# Reading a nanobody interface on an antibiotic biosynthesis monooxygenase

The target is an antibiotic biosynthesis monooxygenase from Alphaproteobacteria, or possibly one domain of it. The binder is a nanobody of 122 residues. Both the structures and the outcomes below were computed, not measured: they are plausible model predictions that no experiment has checked.

Target sequence: MVFEIARLTIDPPRAAEFEAAVAQAESLFRADAGCTGFALQRVEEEAGGYQLVVGWTSIAAHNDVFRATQNFQDWRALAGPFFTEPPQVIHTSTVIGTVSIA

Starting nanobody: QVQLVESGGGLVQAGGSLRLSCAASGRTDSINAMGWFRQAPGKERDIVAAIYTRGGDTYYADSVKGRFTISRDNAKNTVYLQMNSLKPEDTAVYYCNAKVYDSSRRTYYDSWGQGTQVTVSS

Residues are numbered sequentially along each chain.

The starting design sat across two helical stretches of the target and the loops beside them. The surface was mixed: small alanines (A31, A33, A60, A61, A68) lay among charged residues (R30, D32, D64) and a few polar ones.

All three CDRs took part. In CDR1, the side chain of binder N32 hydrogen-bonded to the backbone of target A31. In CDR2, Y52 hydrogen-bonded to target D32 and packed against T69, while Y59 covered V65, A68 and T69. In CDR3, K99 lay over target A31 and A33 and hydrogen-bonded to the backbone of C35, and Y108 rested on R30 and A31.

The framework contributed too. I47 packed against target A60, A61 and V65, and F37 met T57. E44 hydrogen-bonded to the backbone of M1, and D46 to S58. The backbone of D62 hydrogen-bonded to target D64, although the two acids placed like charges close together.

Each mutant below was compared with the incumbent, the best design up to that point.

## Y59M

The first substitution was Y to M at position 59, in CDR2. It was predicted to be beneficial, so M59 was carried forward. The tyrosine had packed against target V65, A68 and T69, and the methionine kept all three contacts. Binder Y52 also gained packing against D32. A plausible reason is that a flexible, nonpolar side chain suits this largely nonpolar patch, though tyrosine made the same contacts.

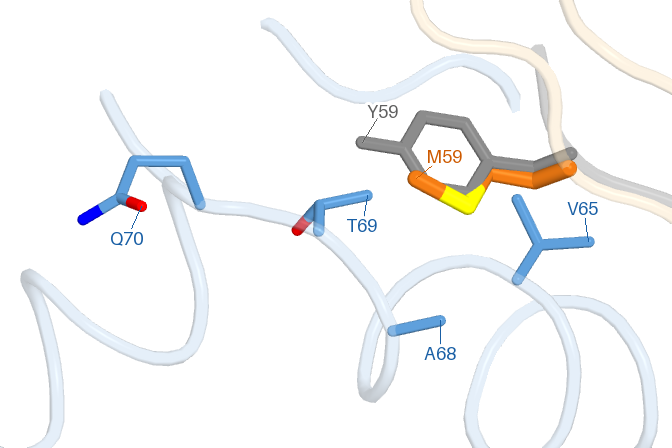
Y59M beside target residues V65, A68, T69 and Q70, with the old side chain in gray, the new one in orange and the target in blue. Each close-up shows one of several predicted models, with close polar atoms joined by dashes; the description keeps to bonds found in a majority of the models.

## A33T

Next came A to T at binder position 33, in CDR1. This mutant was far inferior by the score, and the incumbent stayed. The alanine had made no steady contact. The threonine's side chain hydrogen-bonded to the backbone of target A31 and packed against target A33, while Y52 lost its packing on D32. On paper that is a net gain, so the contacts do not explain the large predicted loss.

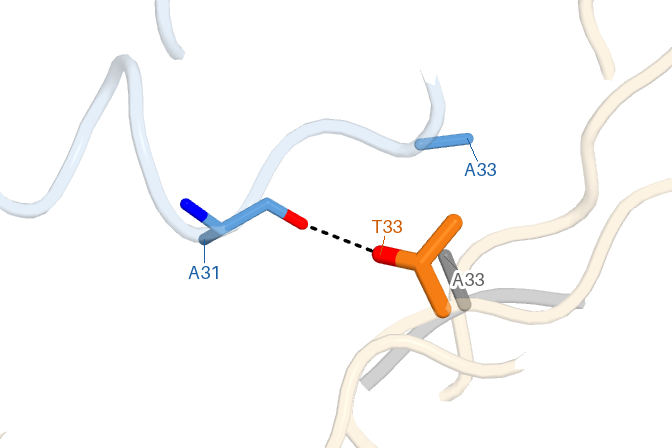
A33T in CDR1, beside target residues A31 and A33.

## G55S, M59Y and D110S

Three substitutions were combined here: G to S at position 55, M back to Y at 59, and D to S at 110. Together they were predicted to destabilize the complex severely, and none was kept. Before the change, G55 had no steady contact, M59 covered target V65, A68 and T69, and D110 only grazed A33 and C35. The mutant could not be placed reliably on the target, so its new contacts cannot be read, and the loss cannot be assigned to any one substitution.

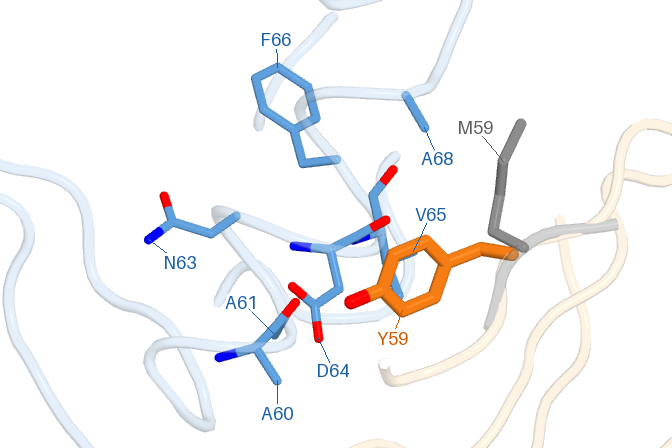
M59Y, laid onto the earlier design's pose, near target residues A60, A61, D64, V65 and A68.

## Y108V

At position 108, in CDR3, Y was replaced by V. The mutant was predicted to bind much more weakly, and Y108 was retained. The tyrosine had packed against target R30 and A31. Valine is smaller and has no aromatic ring, so it probably covers that patch poorly. The model gave no dependable placement for this mutant, which fits the loss of an important anchor.

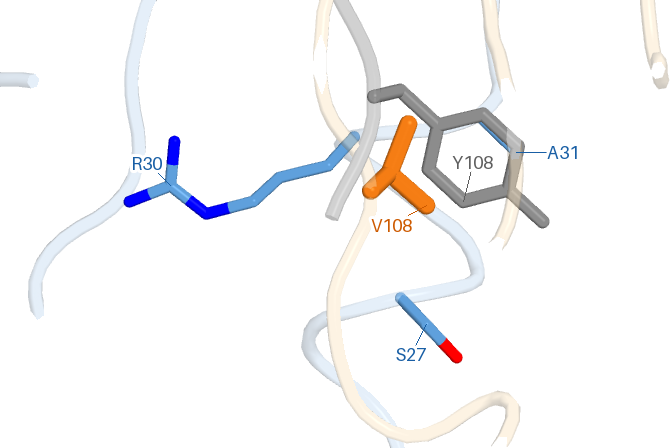
Y108V in CDR3, near target residues S27, R30 and A31.

## A50D

The next mutant carried A to D at position 50, in CDR2. It was predicted to be strongly deleterious, and A50 stayed. The alanine had come only lightly near target A33 and V65. With the aspartate, the complex lost its well-defined arrangement. The old contacts were too slight to explain so large an effect.

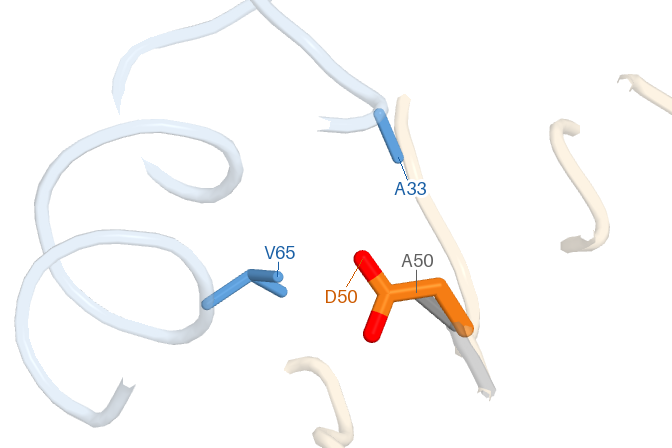
A50D, laid onto the earlier design's pose, near target residues A33 and V65.

## K99D and D110Y

Two CDR3 substitutions were made together: K to D at position 99 and D to Y at 110. The pair was far inferior by the score, and the incumbent was unchanged. K99 had packed against target A31 and A33, and its side chain had hydrogen-bonded to the backbones of D32 and C35. Aspartate is shorter and reverses the charge, placing an acid near target D32, which may have contributed. The D110Y change leaves the shares unresolved.

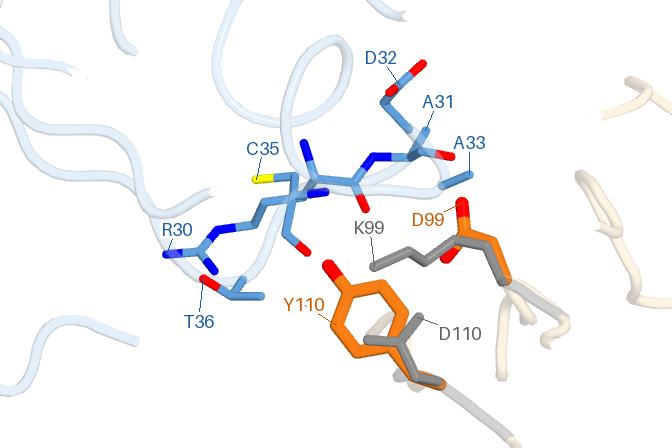
K99D and D110Y, laid onto the earlier design's pose, near target residues R30, A31, D32, A33 and C35.

## Y52W, K99M and T107E

This mutant combined Y to W at position 52, K to M at 99 and T to E at 107. It was predicted to bind far more weakly, and all three substitutions were dropped. Y52 had hydrogen-bonded to target D32 and packed against D32 and T69. K99 had supplied packing and backbone hydrogen bonds, while T107 had just brushed R30. Methionine cannot replace lysine's charge or its hydrogen bonds, which is one possible cause among three.

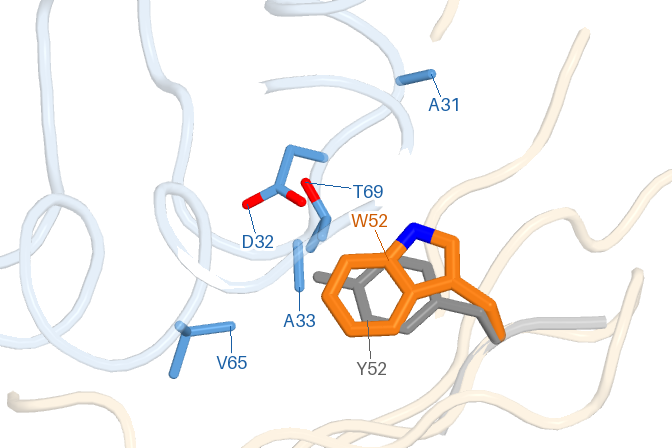
Y52W, laid onto the earlier design's pose, near target residues A31, D32, A33, V65 and T69.

## N97H

A single CDR3 substitution followed: N to H at position 97. It was predicted to stabilize the complex, and H97 joined M59 in the incumbent. The asparagine had made only slight contact with target A33, whereas the histidine packed against it. The larger, aromatic side chain probably covers this small alanine better.

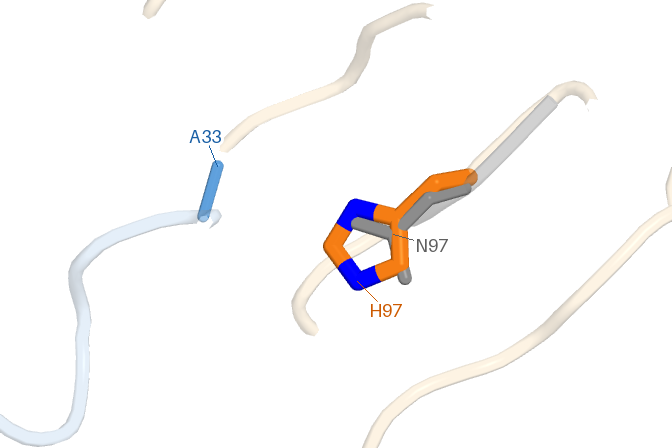
N97H in CDR3, beside target residue A33.

## K99D and Y108Q

Here K became D at position 99 and Y became Q at 108. The double mutant was predicted to be strongly deleterious, and neither substitution was kept. K99 had packed against target A31, D32 and A33 and hydrogen-bonded to the backbone of C35, while Y108 had covered R30 and A31. The pair gave up a positive charge near an acid and an aromatic ring over the helix, a likely double cost, though the two effects were not separated.

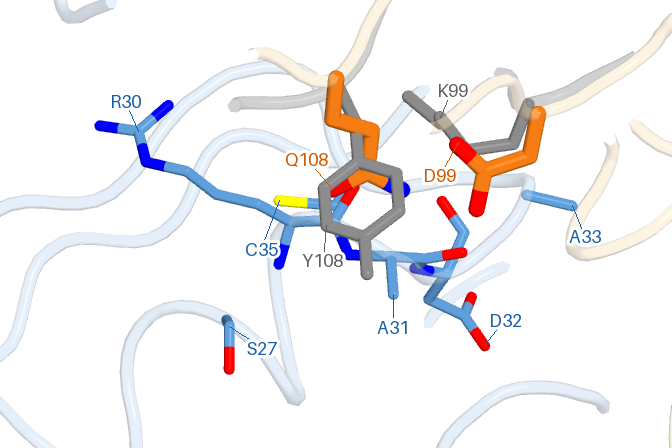
K99D and Y108Q, laid onto the earlier design's pose, near target residues R30, A31, D32, A33 and C35.

## D110Y

This time D to Y at position 110 was made alone. It was predicted to destabilize the complex greatly, and D110 remained. The aspartate had only skimmed target A33, so lost contact cannot account for the result. The substitution swaps a small acid for a bulky, uncharged ring, and either difference might matter.

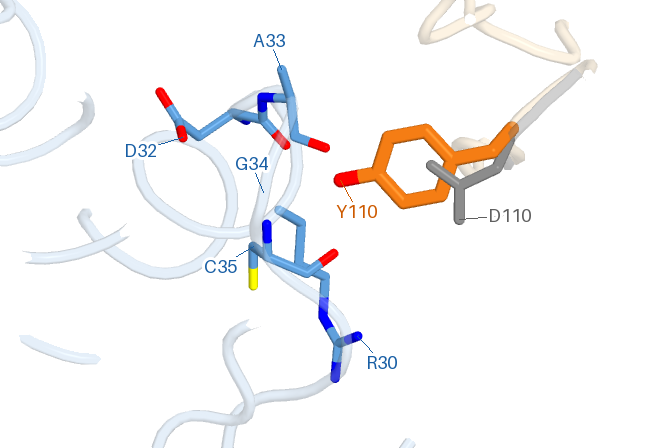
D110Y, laid onto the earlier design's pose, near target residues R30, D32, A33 and C35.

## T107L and D110L

Two leucines were introduced together in CDR3, replacing T107 and D110. The mutant was far inferior by the score, and the incumbent held. T107 had made slight contact with target R30, and D110 with A33. Neither contact was substantial, and the model found no trustworthy arrangement for the mutant. Loss of the acid at 110 may have contributed, but T107L was not tested separately.

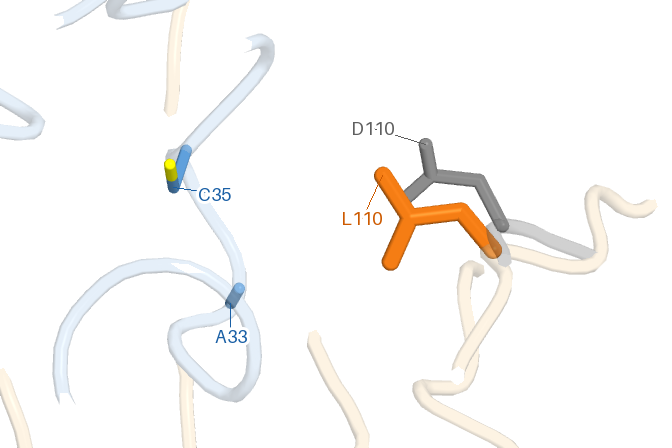
D110L, laid onto the earlier design's pose, near target residues A33 and C35.

## G55S

In CDR2, G to S at position 55 was tried alone. It was predicted to be neutral, and G55 was kept. Neither the glycine nor the serine made a steady contact with the target, which fits the absence of any clear effect.

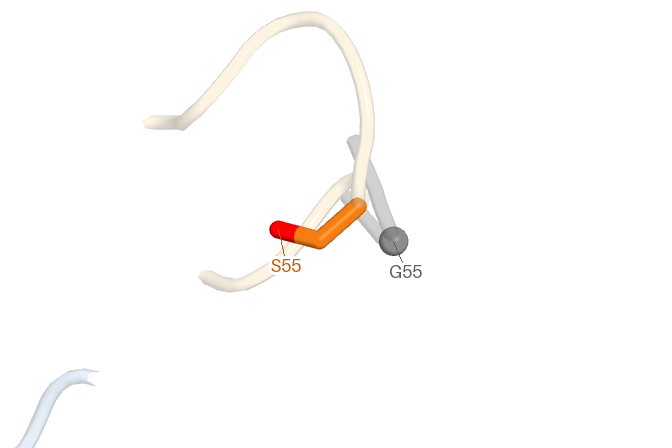
G55S in CDR2, with no target residue close enough to be drawn.

## Y52E, M59Y and Y108L

This mutant combined Y to E at position 52, M to Y at 59 and Y to L at 108. It was predicted to bind much more weakly, and the incumbent was unchanged. Y52 had bonded to target D32 and packed against D32 and T69, while Y108 had covered R30 and A31. Glutamate would put a negative charge near D32, and leucine lacks the aromatic ring. Both are plausible liabilities, but the combination does not show which dominated.

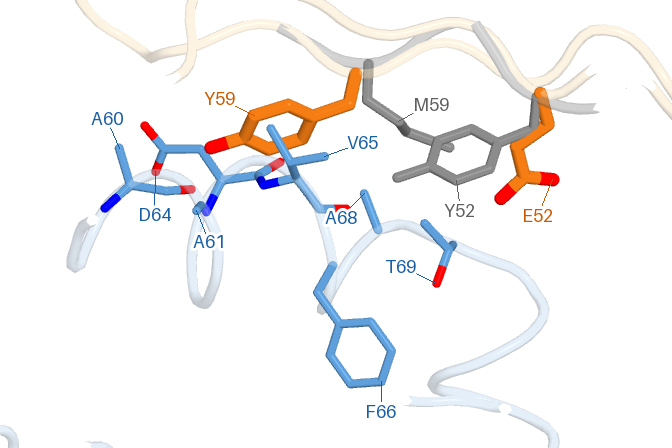
M59Y and Y52E, laid onto the earlier design's pose, near target residues A60, A61, D64, V65, A68 and T69.

## Y52I, Y108D and D110N

Three substitutions came together: Y to I at position 52, Y to D at 108 and D to N at 110. The mutant was predicted to be severely deleterious, and none was carried forward. Isoleucine cannot make the side-chain hydrogen bond that Y52 had formed with target D32, and aspartate has no ring to cover R30 and A31. D110N removed a charge while nearly preserving size. Any of these could have contributed.

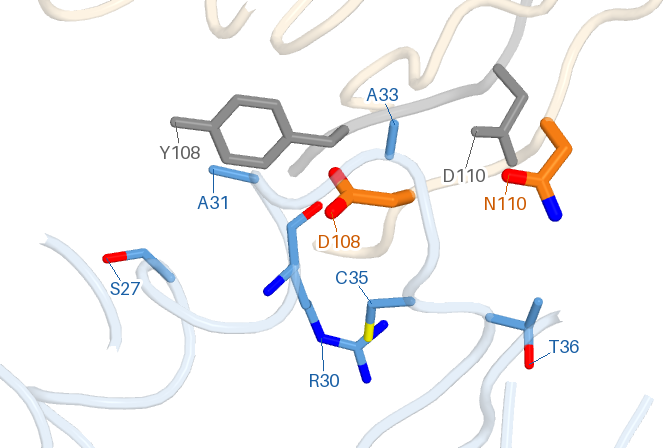
Y108D and D110N in CDR3, near target residues S27, R30, A31, A33 and C35.

## A33T and M59Y

Binder A33 became T again, this time together with M59 back to Y. The double mutant was superior by the score, so T33 and Y59 entered the incumbent alongside H97. T33 only lightly touched target A31 and A33, and Y59 packed against V65, A68 and T69 just as M59 had. K99 lost its packing on A33. The contacts do not explain the gain. Since A33T had fared badly beside M59 before H97 was present, its effect appears to depend on its surroundings.

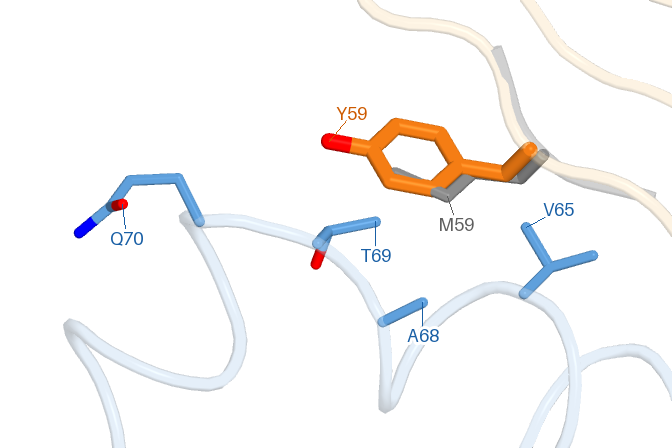
M59Y in CDR2, beside target residues V65, A68, T69 and Q70.

## Y52H and Y108E

The next pair was Y to H at position 52 and Y to E at 108. It was predicted to destabilize the complex strongly, and both tyrosines stayed. Y52 had hydrogen-bonded to target D32 and packed against T69, while Y108 had rested on R30 and A31. Glutamate carries a charge that could attract R30, but it lacks the tyrosine's aromatic surface, a likely weakness. The share due to Y52H is unknown.

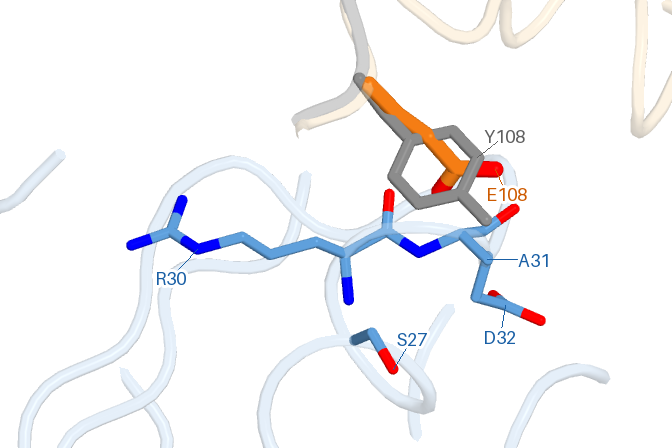
Y108E, laid onto the earlier design's pose, near target residues S27, R30, A31 and D32.

## A50D, T53L and G55S

Three CDR2 substitutions were combined: A to D at position 50, T to L at 53 and G to S at 55. The mutant was predicted to bind more tightly, and all three were carried forward. D50 placed a negative charge close to target D32, normally unfavorable, while L53 and S55 made no steady contact. K99 regained packing against A33. These contacts do not clearly explain the improvement, nor why D50 was tolerated here after failing alone in an earlier background.

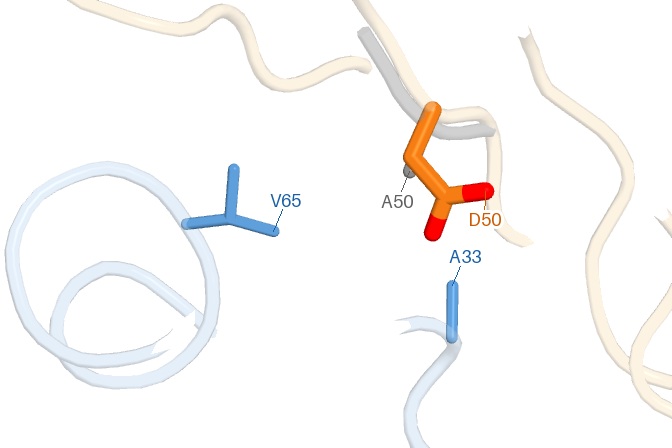
A50D in CDR2, near target residues A33 and V65.

## D50N, Y59L and Y108H

This mutant changed D to N at position 50, Y to L at 59 and Y to H at 108. It was inferior by the score, though less drastically than many others, and the incumbent stayed. N50 removed the like charge near target D32 and lightly touched A33. L59 still covered V65, A68 and T69, and H108 still packed against R30 and A31. Binder I47 lost its contact with A60, and that reduced packing may account for part of the decline.

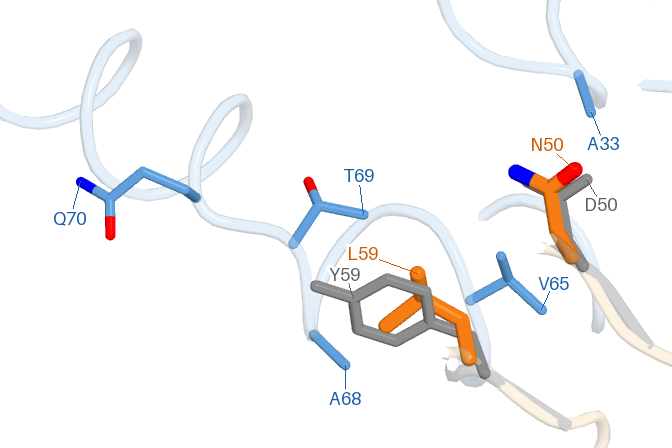
Y59L and D50N in CDR2, near target residues A33, V65, A68, T69 and Q70.

## D50L and Y108F

Finally, D became L at position 50 and Y became F at 108. The pair was predicted to be strongly deleterious, and neither was kept. L50 packed against target A33, and F108 kept the contacts with R30 and A31. Elsewhere, D46 hydrogen-bonded to T57, Y59 packed on D64, and K99 hydrogen-bonded to the backbone of R30. Against these gains, I47 lost A60 and V65, and Y52 lost its hydrogen bond to D32. Those losses may have outweighed the new contacts.

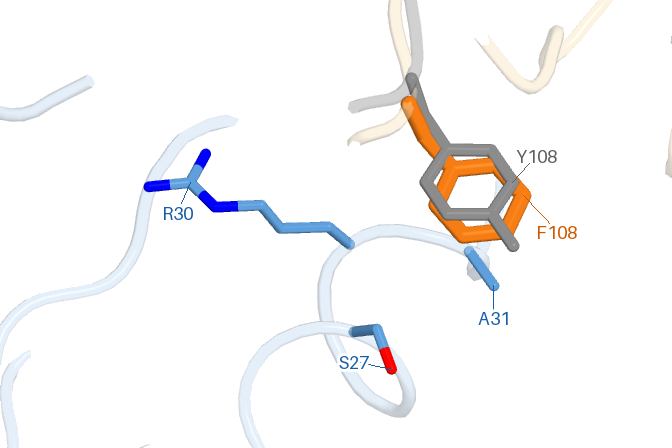
Y108F in CDR3, near target residues S27, R30 and A31.

## The best design

The best design was the mutant that introduced D50, L53 and S55, built on T33 and H97, with the original Y59 restored. It was predicted to be far superior to the starting design.

Final nanobody: QVQLVESGGGLVQAGGSLRLSCAASGRTDSINTMGWFRQAPGKERDIVADIYLRSGDTYYADSVKGRFTISRDNAKNTVYLQMNSLKPEDTAVYYCHAKVYDSSRRTYYDSWGQGTQVTVSS

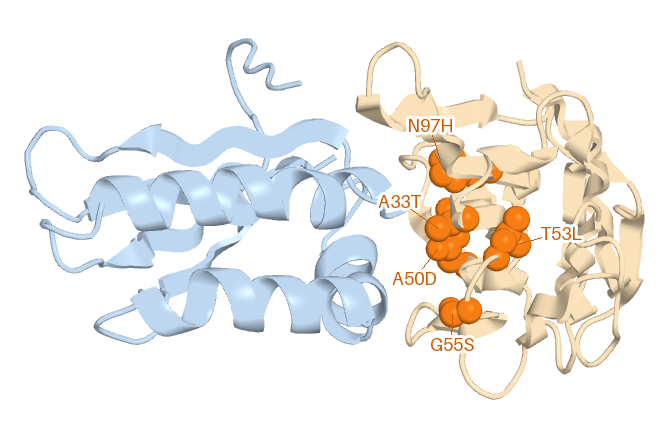
The final complex, with the target in pale blue, the binder in pale orange and the side chains that differ from the start as orange spheres.

## What this target wants from a binder

The predictions favor an aromatic residue at binder position 108, over target R30 and A31. Valine alone was strongly unfavorable there, and no replacement improved a design. Histidine and phenylalanine kept the contacts but came with other changes, so an aromatic ring may be necessary without being sufficient.

Tyrosine is also the safest choice at 52, where it can hydrogen-bond to target D32 and pack against T69. Lysine is favored at 99, where its positive charge lies near D32 and its side chain reaches the target backbone. Every replacement at these two positions came in a losing combination, so the case for each is suggestive rather than isolated.

At 97, histidine's broader contact with target A33 is favored over asparagine. At 59, the patch formed by V65, A68 and T69 accepts tyrosine or methionine, and the preference seems to depend on the rest of the design. Leucine also made those contacts, but only within an inferior combination.

D110 is best left alone: tyrosine was strongly unfavorable by itself, and serine, leucine and asparagine appeared only in losing mutants. Its contacts are too slight to show why.

Positions 33 and 50 call for caution. T33 and D50 each failed alone, then appeared in improved combinations, so they are best judged in their full background. Serine at 55 was neutral alone, and the separate effect of L53 is unknown.

The framework contacts from F37, E44, D46, I47 and D62, along with N32 in CDR1, were never tested by substitution. Keeping them is a reasonable default, especially the nonpolar packing of I47 against A60, A61 and V65, which was reduced in both losing mutants that replaced D50. Overall, the predictions favor aromatic cover over the small alanines and a positive charge near D32, and they warn against judging a substitution by its contact count alone.